# Nanobody design against protein D1-like from Ornithodoros turicata

The target, protein D1-like: MFYGVEIFYWSAVLAIVEGQGDDASALKAHGVIPDVISDAPAQTLAVKYSSTAVIMGSKLDLETTSTTPTIELQATDGMFTLVMVDPDAPSRNAPKMKHWRHWLVVNVPANGDIGAGDTITEYNGPSPPAGSGPHRYVFLLYAQSSPVDVDAFKISSNRGQFNLDTITKLQGVSQLKAVNFFIAERSGAQALTGTVGKFHFLPILASLLLCISSSGEA

The starting nanobody and first parent sequence, numbered sequentially along the chain: EVQLLESGGGLVQPGGSLRLSCAASGRLSDFDLLAWFRQAPGKERELVSEIFFATFTYYADSVKGRFTISRDNSKNTLYLQMNSLKPEDTAVYYCNAKDLNSPPGEQYWGQGTLVTVSS

Here is the predicted structure of the unmutated complex.
Amino acid sequence: MFYGVEIFYWSAVLAIVEGQGDDASALKAHGVIPDVISDAPAQTLAVKYSSTAVIMGSKLDLETTSTTPTIELQATDGMFTLVMVDPDAPSRNAPKMKHWRHWLVVNVPANGDIGAGDTITEYNGPSPPAGSGPHRYVFLLYAQSSPVDVDAFKISSNRGQFNLDTITKLQGVSQLKAVNFFIAERSGAQALTGTVGKFHFLPILASLLLCISSSGEA
Amino acid sequence: EVQLLESGGGLVQPGGSLRLSCAASGRLSDFDLLAWFRQAPGKERELVSEIFFATFTYYADSVKGRFTISRDNSKNTLYLQMNSLKPEDTAVYYCNAKDLNSPPGEQYWGQGTLVTVSS
């Protein structure tokens, strides 16, 4: 494929072209491209949970993310659609309920006041199943070319198996402008502290050391 | 508001079995994540097992292979089958239900049922 080879070299050139290279690299490294979006938008969405800013790909705890975050926009006019999804429900290895829709707000004004927008899906923070591993929680901000007609906008109240094409095909929504994401996980560690918290670490570490020693000697 | 009521606790000898039930006053199918927790005397409440959409399950290492969580939406009931019980399993067992579709992600607890494993 002649264009395929060009895209490969062009991707390397884009990595040299600052901001897009950094964002695309993080999105690709965590698989947000292609699992959620096909291309990196120009901007990282500024998202903040109380005093904690979301750093793309960082791990945040469930308590910190339990309540609605704020956003900051670098826009002077227009309206925006904000959506937060989990592509990893119930787990990344078997995401049968992807995408889980955690938040959806249309007609968000340029000043970033989410409360002035029209909430379609109320915010629910991450609640991944225990032992399901890390989940990606992806914020997407779309520009609107016109106000979304909330009375005409119909989607299931069921948050599971949400198709993001519902957003991109919505009349009045045009292009993806910004993305951000964090990782969260619910560990089974509470069971360990009440039962046997000490030996689970020791056996694992001992096994690793023995394997390394055996390899070195053999 | 949903009420959860556990039953099936009691006294059992080591190696015995019990089946806990959790009856819901609301529709159990409205809850995406259902769980059993337990609290032993002097210890913090700990997760025993949970089930997501009847297909994804988690078991604490201390009960894996001995306990089985299941849900029966037609009977509006969550179950915990406990086999090969040990004295360490002595605790008050609590049912927990989370509605991940409703904001802010509502969660409900039962009152608990006592399980005592003792000779």

All structures and binding outcomes here were computed, and none was measured experimentally.

Round 1. For the L33E + F56N variant, binding was expected to be far weaker than that of the parent sequence. In the parent, binder Phe56 in CDR2 rested against target Pro90, Pro129 and Ser132, while Leu33 in CDR1 grazed target Pro129 and Arg186. The variant could not be placed reliably and was dropped. Polar side chains may suit this proline-rich surface poorly.

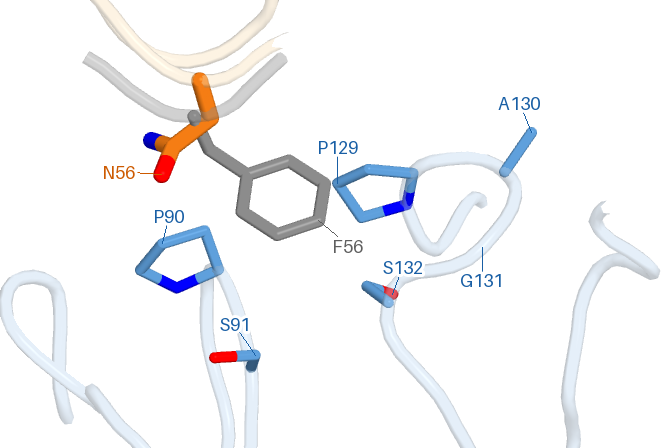
F56N is shown near target Pro90, Pro129 and Ser132, with the old side chain gray, the new one orange and target residues blue. Throughout, dashed lines are the polar contacts of just the one model drawn; the text goes by what most predictions agree on, which may be fewer bonds.

Round 2. The E50V + F52W variant's predicted binding greatly underperformed the parent sequence, which was kept. Binder Glu50 had formed a salt bridge with target Arg186 and a hydrogen bond to the Ala130 backbone. Binder Phe52 had nestled among target Pro90, Met97, Trp100 and Pro129. No dependable arrangement emerged. Valine cannot make glutamate's bonds, and tryptophan may have been too bulky.

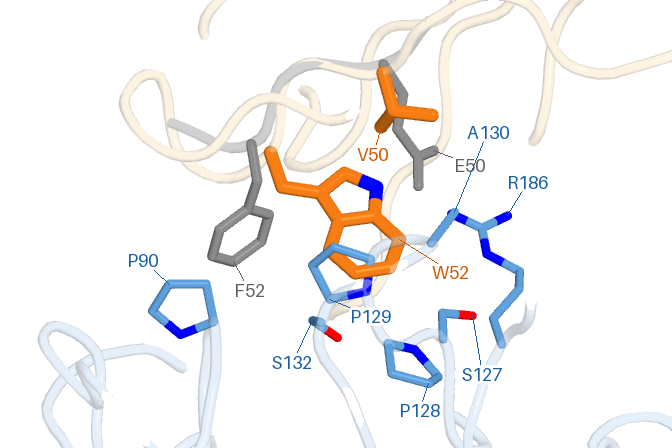
E50V + F52W is overlaid on the parent's pose near target Pro90, Pro129 and Arg186.

Round 3. The modeled effect of E50M + F56G on binding was severely detrimental, and the pair was discarded. Methionine offered no charge to target Arg186, while glycine left no side chain to cover target Pro90 and Pro129. Either loss could explain why no convincing complex formed.

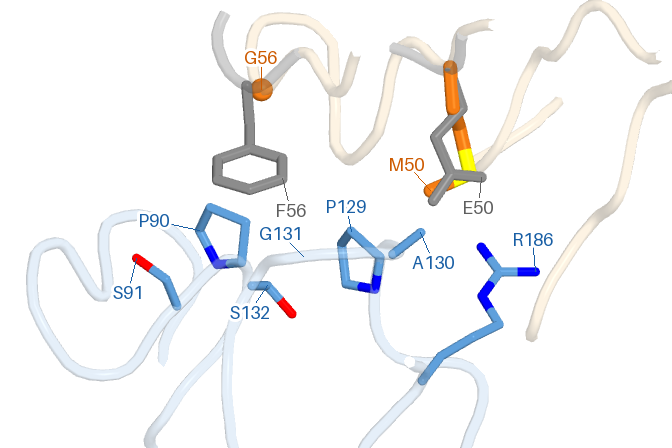
E50M + F56G is overlaid on the parent's pose near target Pro90, Ala130 and Arg186.

Round 4. In terms of predicted binding, L33M + T55V was an improvement over the parent sequence, and both replacements were carried forward. The binder shifted, and its Met33 settled against target Pro129, which leucine had only brushed. Binder Val55 met target Pro90 and Lys96, where threonine had made no lasting contact. Added nonpolar contact plausibly helped, though neither replacement was tested alone.

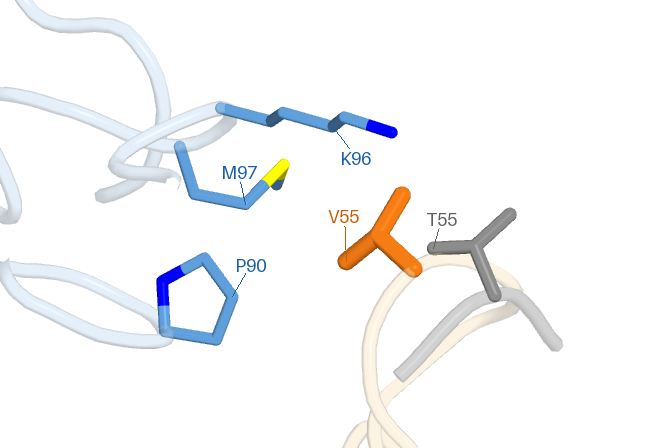
T55V appears beside target Pro90, Lys96 and Met97, with the old binder overlaid on the new pose.

Round 5. Binding after F52L + Y58L was predicted to be much weaker, so the parent sequence stayed. Binder Phe52 had occupied the hydrophobic patch around target Trp100, and binder Tyr58 had lain along target Ala130 and Gly131. The variant had no trustworthy placement, suggesting that leucine, although hydrophobic, could not stand in for at least one of these flat rings.

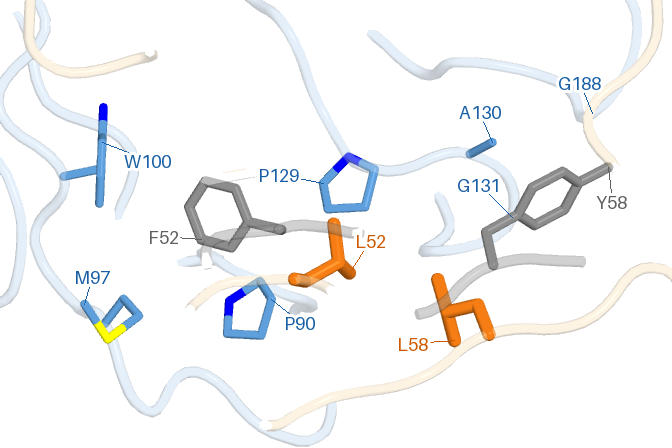
F52L + Y58L is shown with target Met97, Trp100, Ala130 and Gly131.

Round 6. For the E50I + F52S variant, expected binding fell far below that of the parent sequence, and it was set aside without a credible pose. Isoleucine could not pair with target Arg186, and small, polar serine could hardly span target Pro90, Met97, Trp100 and Pro129. A polar anchor and a hydrophobic one were probably lost together.

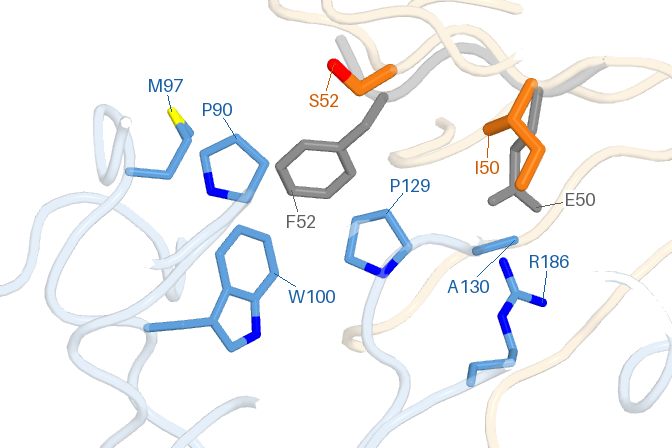
E50I + F52S is overlaid on the parent's pose near target Trp100, Pro129 and Arg186.

Round 7. The F53I + E106N variant's computed binding roughly paralleled the parent sequence, which was retained. Binder Ile53 kept phenylalanine's contact with target Trp100 but lost Met97. In CDR3, Glu106 had only skimmed target Lys198, and asparagine found no steady partner. The binder moved, also losing the hydrogen bond from its Ser102 backbone to target Asn124. Both edited positions appeared fairly tolerant.

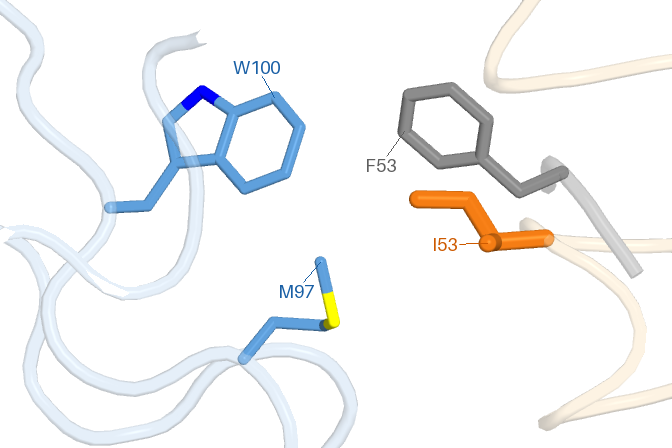
F53I is shown beside target Met97 and Trp100.

Round 8. The predicted effect of E50L + Y58R on binding was strongly detrimental, and neither replacement was kept. Leucine removed the charge that had paired with target Arg186, while arginine replaced the ring lying on target Ala130 and Gly131. A more positive binder surface may have repelled Arg186, but there was no reliable structure to confirm this.

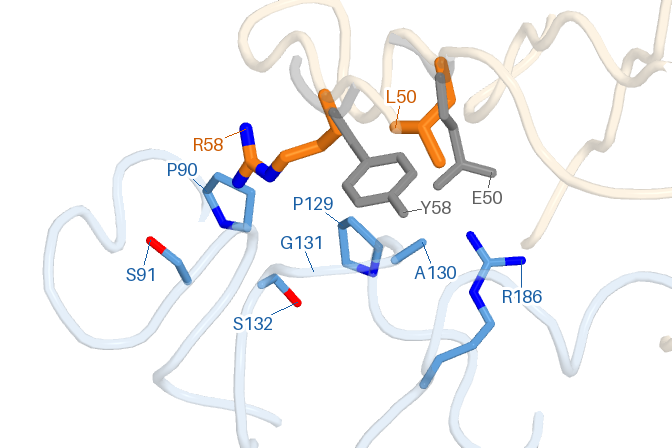
E50L + Y58R is overlaid on the parent's pose near target Ala130, Gly131 and Arg186.

Round 9. In terms of modeled binding, Y58I + E106D was a large step backward from the parent sequence and was dropped, with no well-defined complex. Binder position 106 had scarcely reached target Lys198 and had tolerated asparagine, so suspicion fell on Y58I, without proof. Branched isoleucine may lie less well than a flat ring against the backbone of target Ala130 and Gly131.

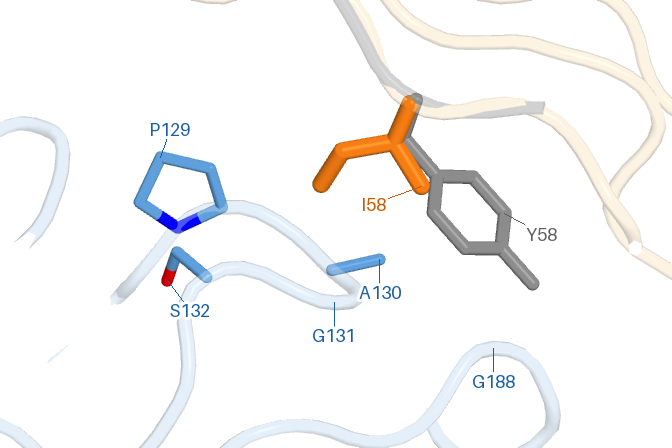
Y58I is overlaid on the parent's pose near target Ala130, Gly131 and Gly188.

Round 10. Binding after N101H was predicted to be about the same, leaving the parent sequence unchanged. Binder Asn101 in CDR3 had leaned on target Arg159, with hydrogen bonds involving each residue's backbone. Histidine preserved these in a shifted pose and added contact with target Trp100 and Asn158. The extra contact brought no evident benefit.

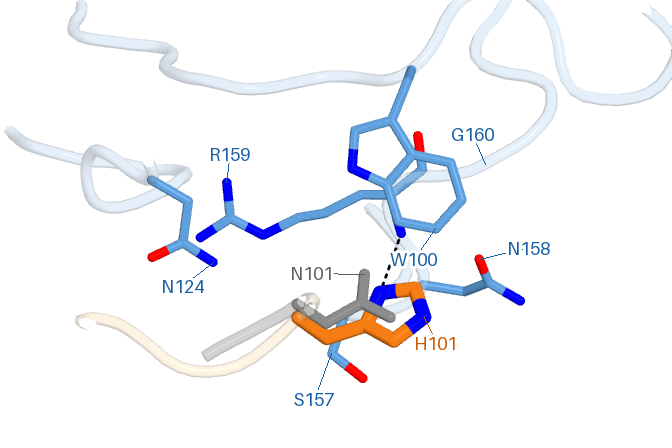
N101H appears beside target Trp100, Asn158 and Arg159, with the old binder overlaid on the new pose.

Round 11. For the F56Y + P104G variant, binding was expected to be stronger than that of the parent sequence, which it replaced. Binder Tyr56 kept the ring contacts with target Pro90, Pro129 and Ser132, while its hydroxyl hydrogen-bonded to the backbone of target Ala130, Gly131 and Ser132. Binder Gly104 formed a backbone hydrogen bond to target Asn124, which proline had merely grazed. Glycine is more flexible and has the backbone NH that proline lacks, so either replacement could have helped.

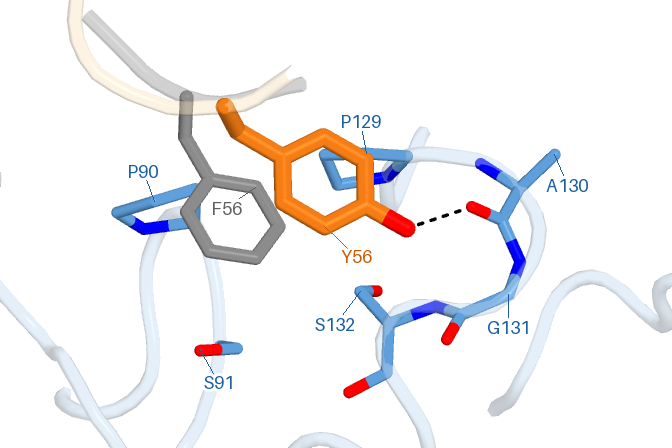
F56Y is shown with target Pro90, Pro129, Ala130, Gly131 and Ser132.

Round 12. The G105Y variant's predicted binding about matched the parent sequence, and it was not adopted. Binder Gly105 had made a backbone hydrogen bond to target Asn124. Tyrosine instead lay across target Asn124, Gly125 and Ser127 and bonded to the Gly125 backbone. As the pose changed, binder Leu100 left target Ser127, so gains and losses may have canceled.

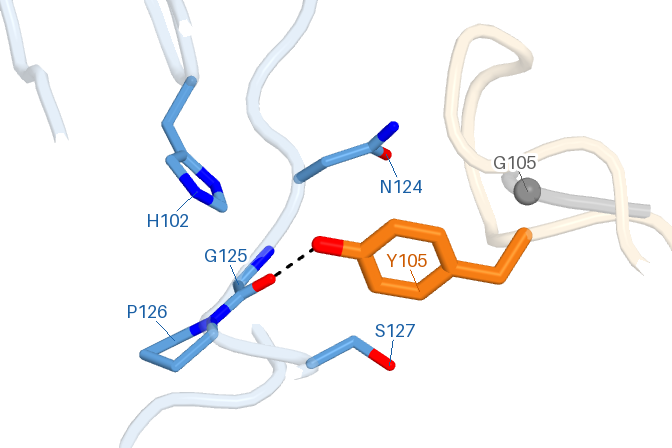
G105Y appears beside target Asn124, Gly125 and Ser127, with the old binder overlaid on the new pose.

Round 13. The computed effect of V55T + Y56F on binding was essentially neutral, so Val55 and Tyr56 remained. Binder Thr55 kept target Lys96 but lost Pro90. Binder Phe56 gave up the hydroxyl's hydrogen bonds but added packing against target Ser91 and Gly131. The shifted binder also regained the salt bridge from its Glu50 to target Arg186, absent in this parent. That may have compensated, or the earlier gains may have owed more to L33M and P104G.

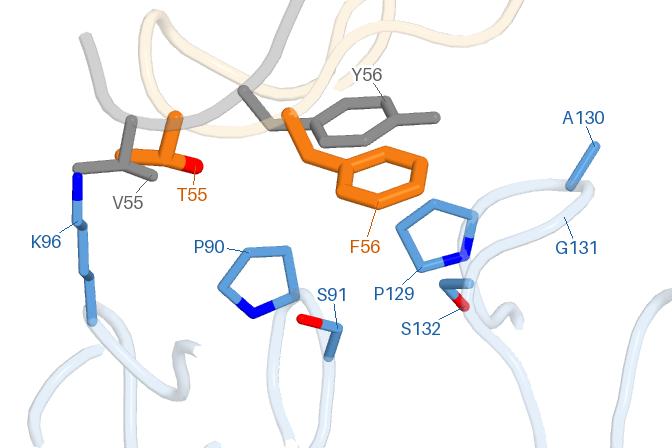
V55T + Y56F is shown with target Pro90, Lys96, Pro129 and Ser132.

Round 14. In terms of predicted binding, N101Y + Q107T was a major step backward from the parent sequence and was rejected. Binder Tyr101 still touched target Trp100 and Arg159 and bonded to Asn158, but lost the hydrogen bonds with Arg159. The binder shifted, and its Met33 left target Pro129. Binder position 107 had no steady contact before or after. Since the tolerated histidine had preserved the Arg159 bonds, their loss was a plausible cause.

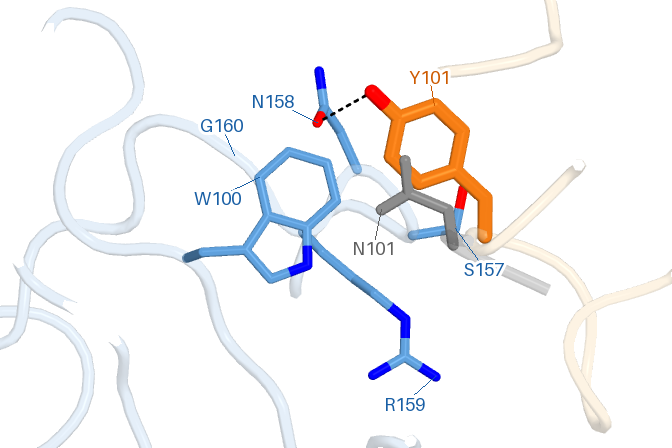
N101Y appears beside target Trp100, Asn158 and Arg159, with the old binder overlaid on the new pose.

Round 15. Binding after G105A was modeled as stronger, and this variant became the parent sequence. Binder Ala105 kept glycine's backbone hydrogen bond to target Asn124, while the pose shifted and binder Leu100 lost contact with target Ser127. These contacts did not explain the gain. Alanine restricts backbone motion and may have steadied the loop without tyrosine's bulk.

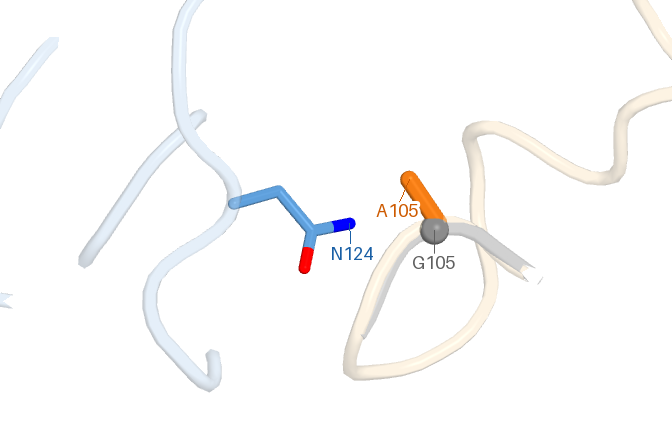
G105A appears beside target Asn124, with the old binder overlaid on the new pose.

Round 16. For the D32N + L34M variant, expected binding was stronger than that of the parent sequence, and both CDR1 replacements were kept. Binder residue 32 only brushed target Trp100 in either form, and residue 34 made no lasting contact. In the adjusted pose, binder Asn101 gained a hydrogen bond to target Asn158 but lost packing against Trp100 and Arg159. The benefit seemed indirect, and its source remained unclear.

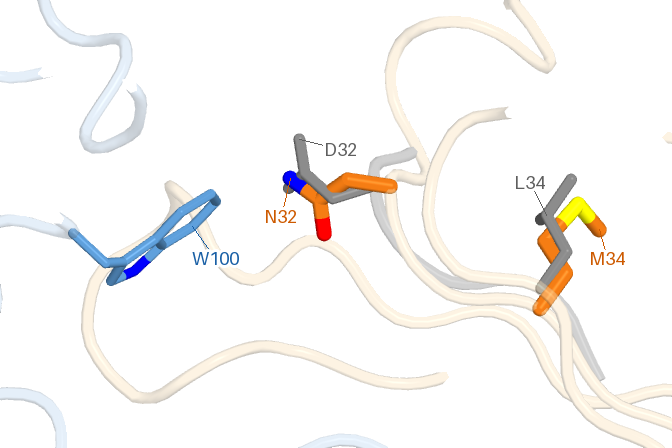
D32N + L34M is shown with target Trp100.

Round 17. The F52R variant's predicted binding fell far short of the parent sequence, which stayed. Binder Arg52 bonded to the backbone of target Ser127 and Pro128 and still touched Pro129, but abandoned Pro90, Met97 and Trp100 and brought positive charge near Arg186. The binder moved: its Tyr56 reached target Lys96, but its Met33 left target Pro129 and its Glu50 lost target Ala130 and Arg186. This lone replacement isolated position 52, where lost hydrophobic contact and charge repulsion probably outweighed the new bonds.

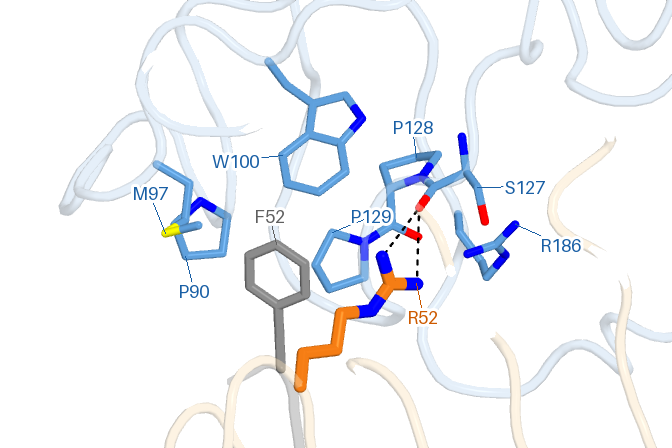
F52R is shown with target Trp100, Ser127, Pro128, Pro129 and Arg186.

Round 18. The modeled effect of N32T + Y58N on binding was highly detrimental, and the parent sequence was retained. In a shifted pose, binder Thr32 lost the faint contact with target Trp100. Binder Asn58 touched target Ala130 and bonded to its backbone, but no longer covered Gly131 and Gly188 as tyrosine had. Losing the broad ring was the likelier cause, although N32T could have contributed.

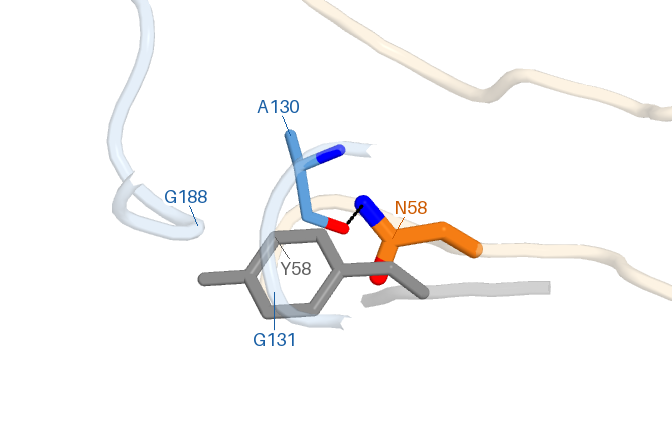
Y58N is shown beside target Ala130, Gly131 and Gly188.

The best design came from round 16, carried D32N + L33M + L34M + T55V + F56Y + P104G + G105A, and was predicted to bind far better than the start.

Its sequence was: EVQLLESGGGLVQPGGSLRLSCAASGRLSDFNMMAWFRQAPGKERELVSEIFFAVYTYYADSVKGRFTISRDNSKNTLYLQMNSLKPEDTAVYYCNAKDLNSPGAEQYWGQGTLVTVSS

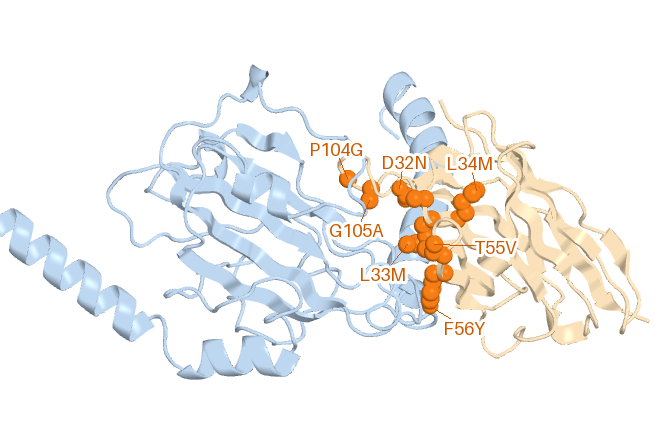
The final complex shows the target in pale blue and the binder in pale orange, with side chains that differ from the start as orange spheres.

Against this target, the predictions favored an aromatic CDR2 with an acidic anchor. Binder Phe52 covered target Pro90, Met97, Trp100 and Pro129, while binder Tyr58 and either tyrosine or phenylalanine at 56 lay along the target's Pro129 to Ser132 loop. Binder Glu50 paired with target Arg186. Nearby, the predictions accepted hydrophobic side chains: methionine at 33, phenylalanine or isoleucine at 53, and valine at 55, where threonine also served.

In CDR3, they favored backbone hydrogen bonds to target Asn124, small residues at binder positions 104 and 105, particularly Ala105, and asparagine or histidine at 101 to preserve the bonds with target Arg159. The final model also placed binder Phe37 against target Leu192, and binder Gln107 and Trp109 against target Phe199.

The predictions argued most directly against arginine at binder position 52. They also disfavored nonpolar replacements for Glu50, other replacements for Phe52, loss of the ring at 56 or 58, and tyrosine at 101, although each of these was seen only alongside another replacement.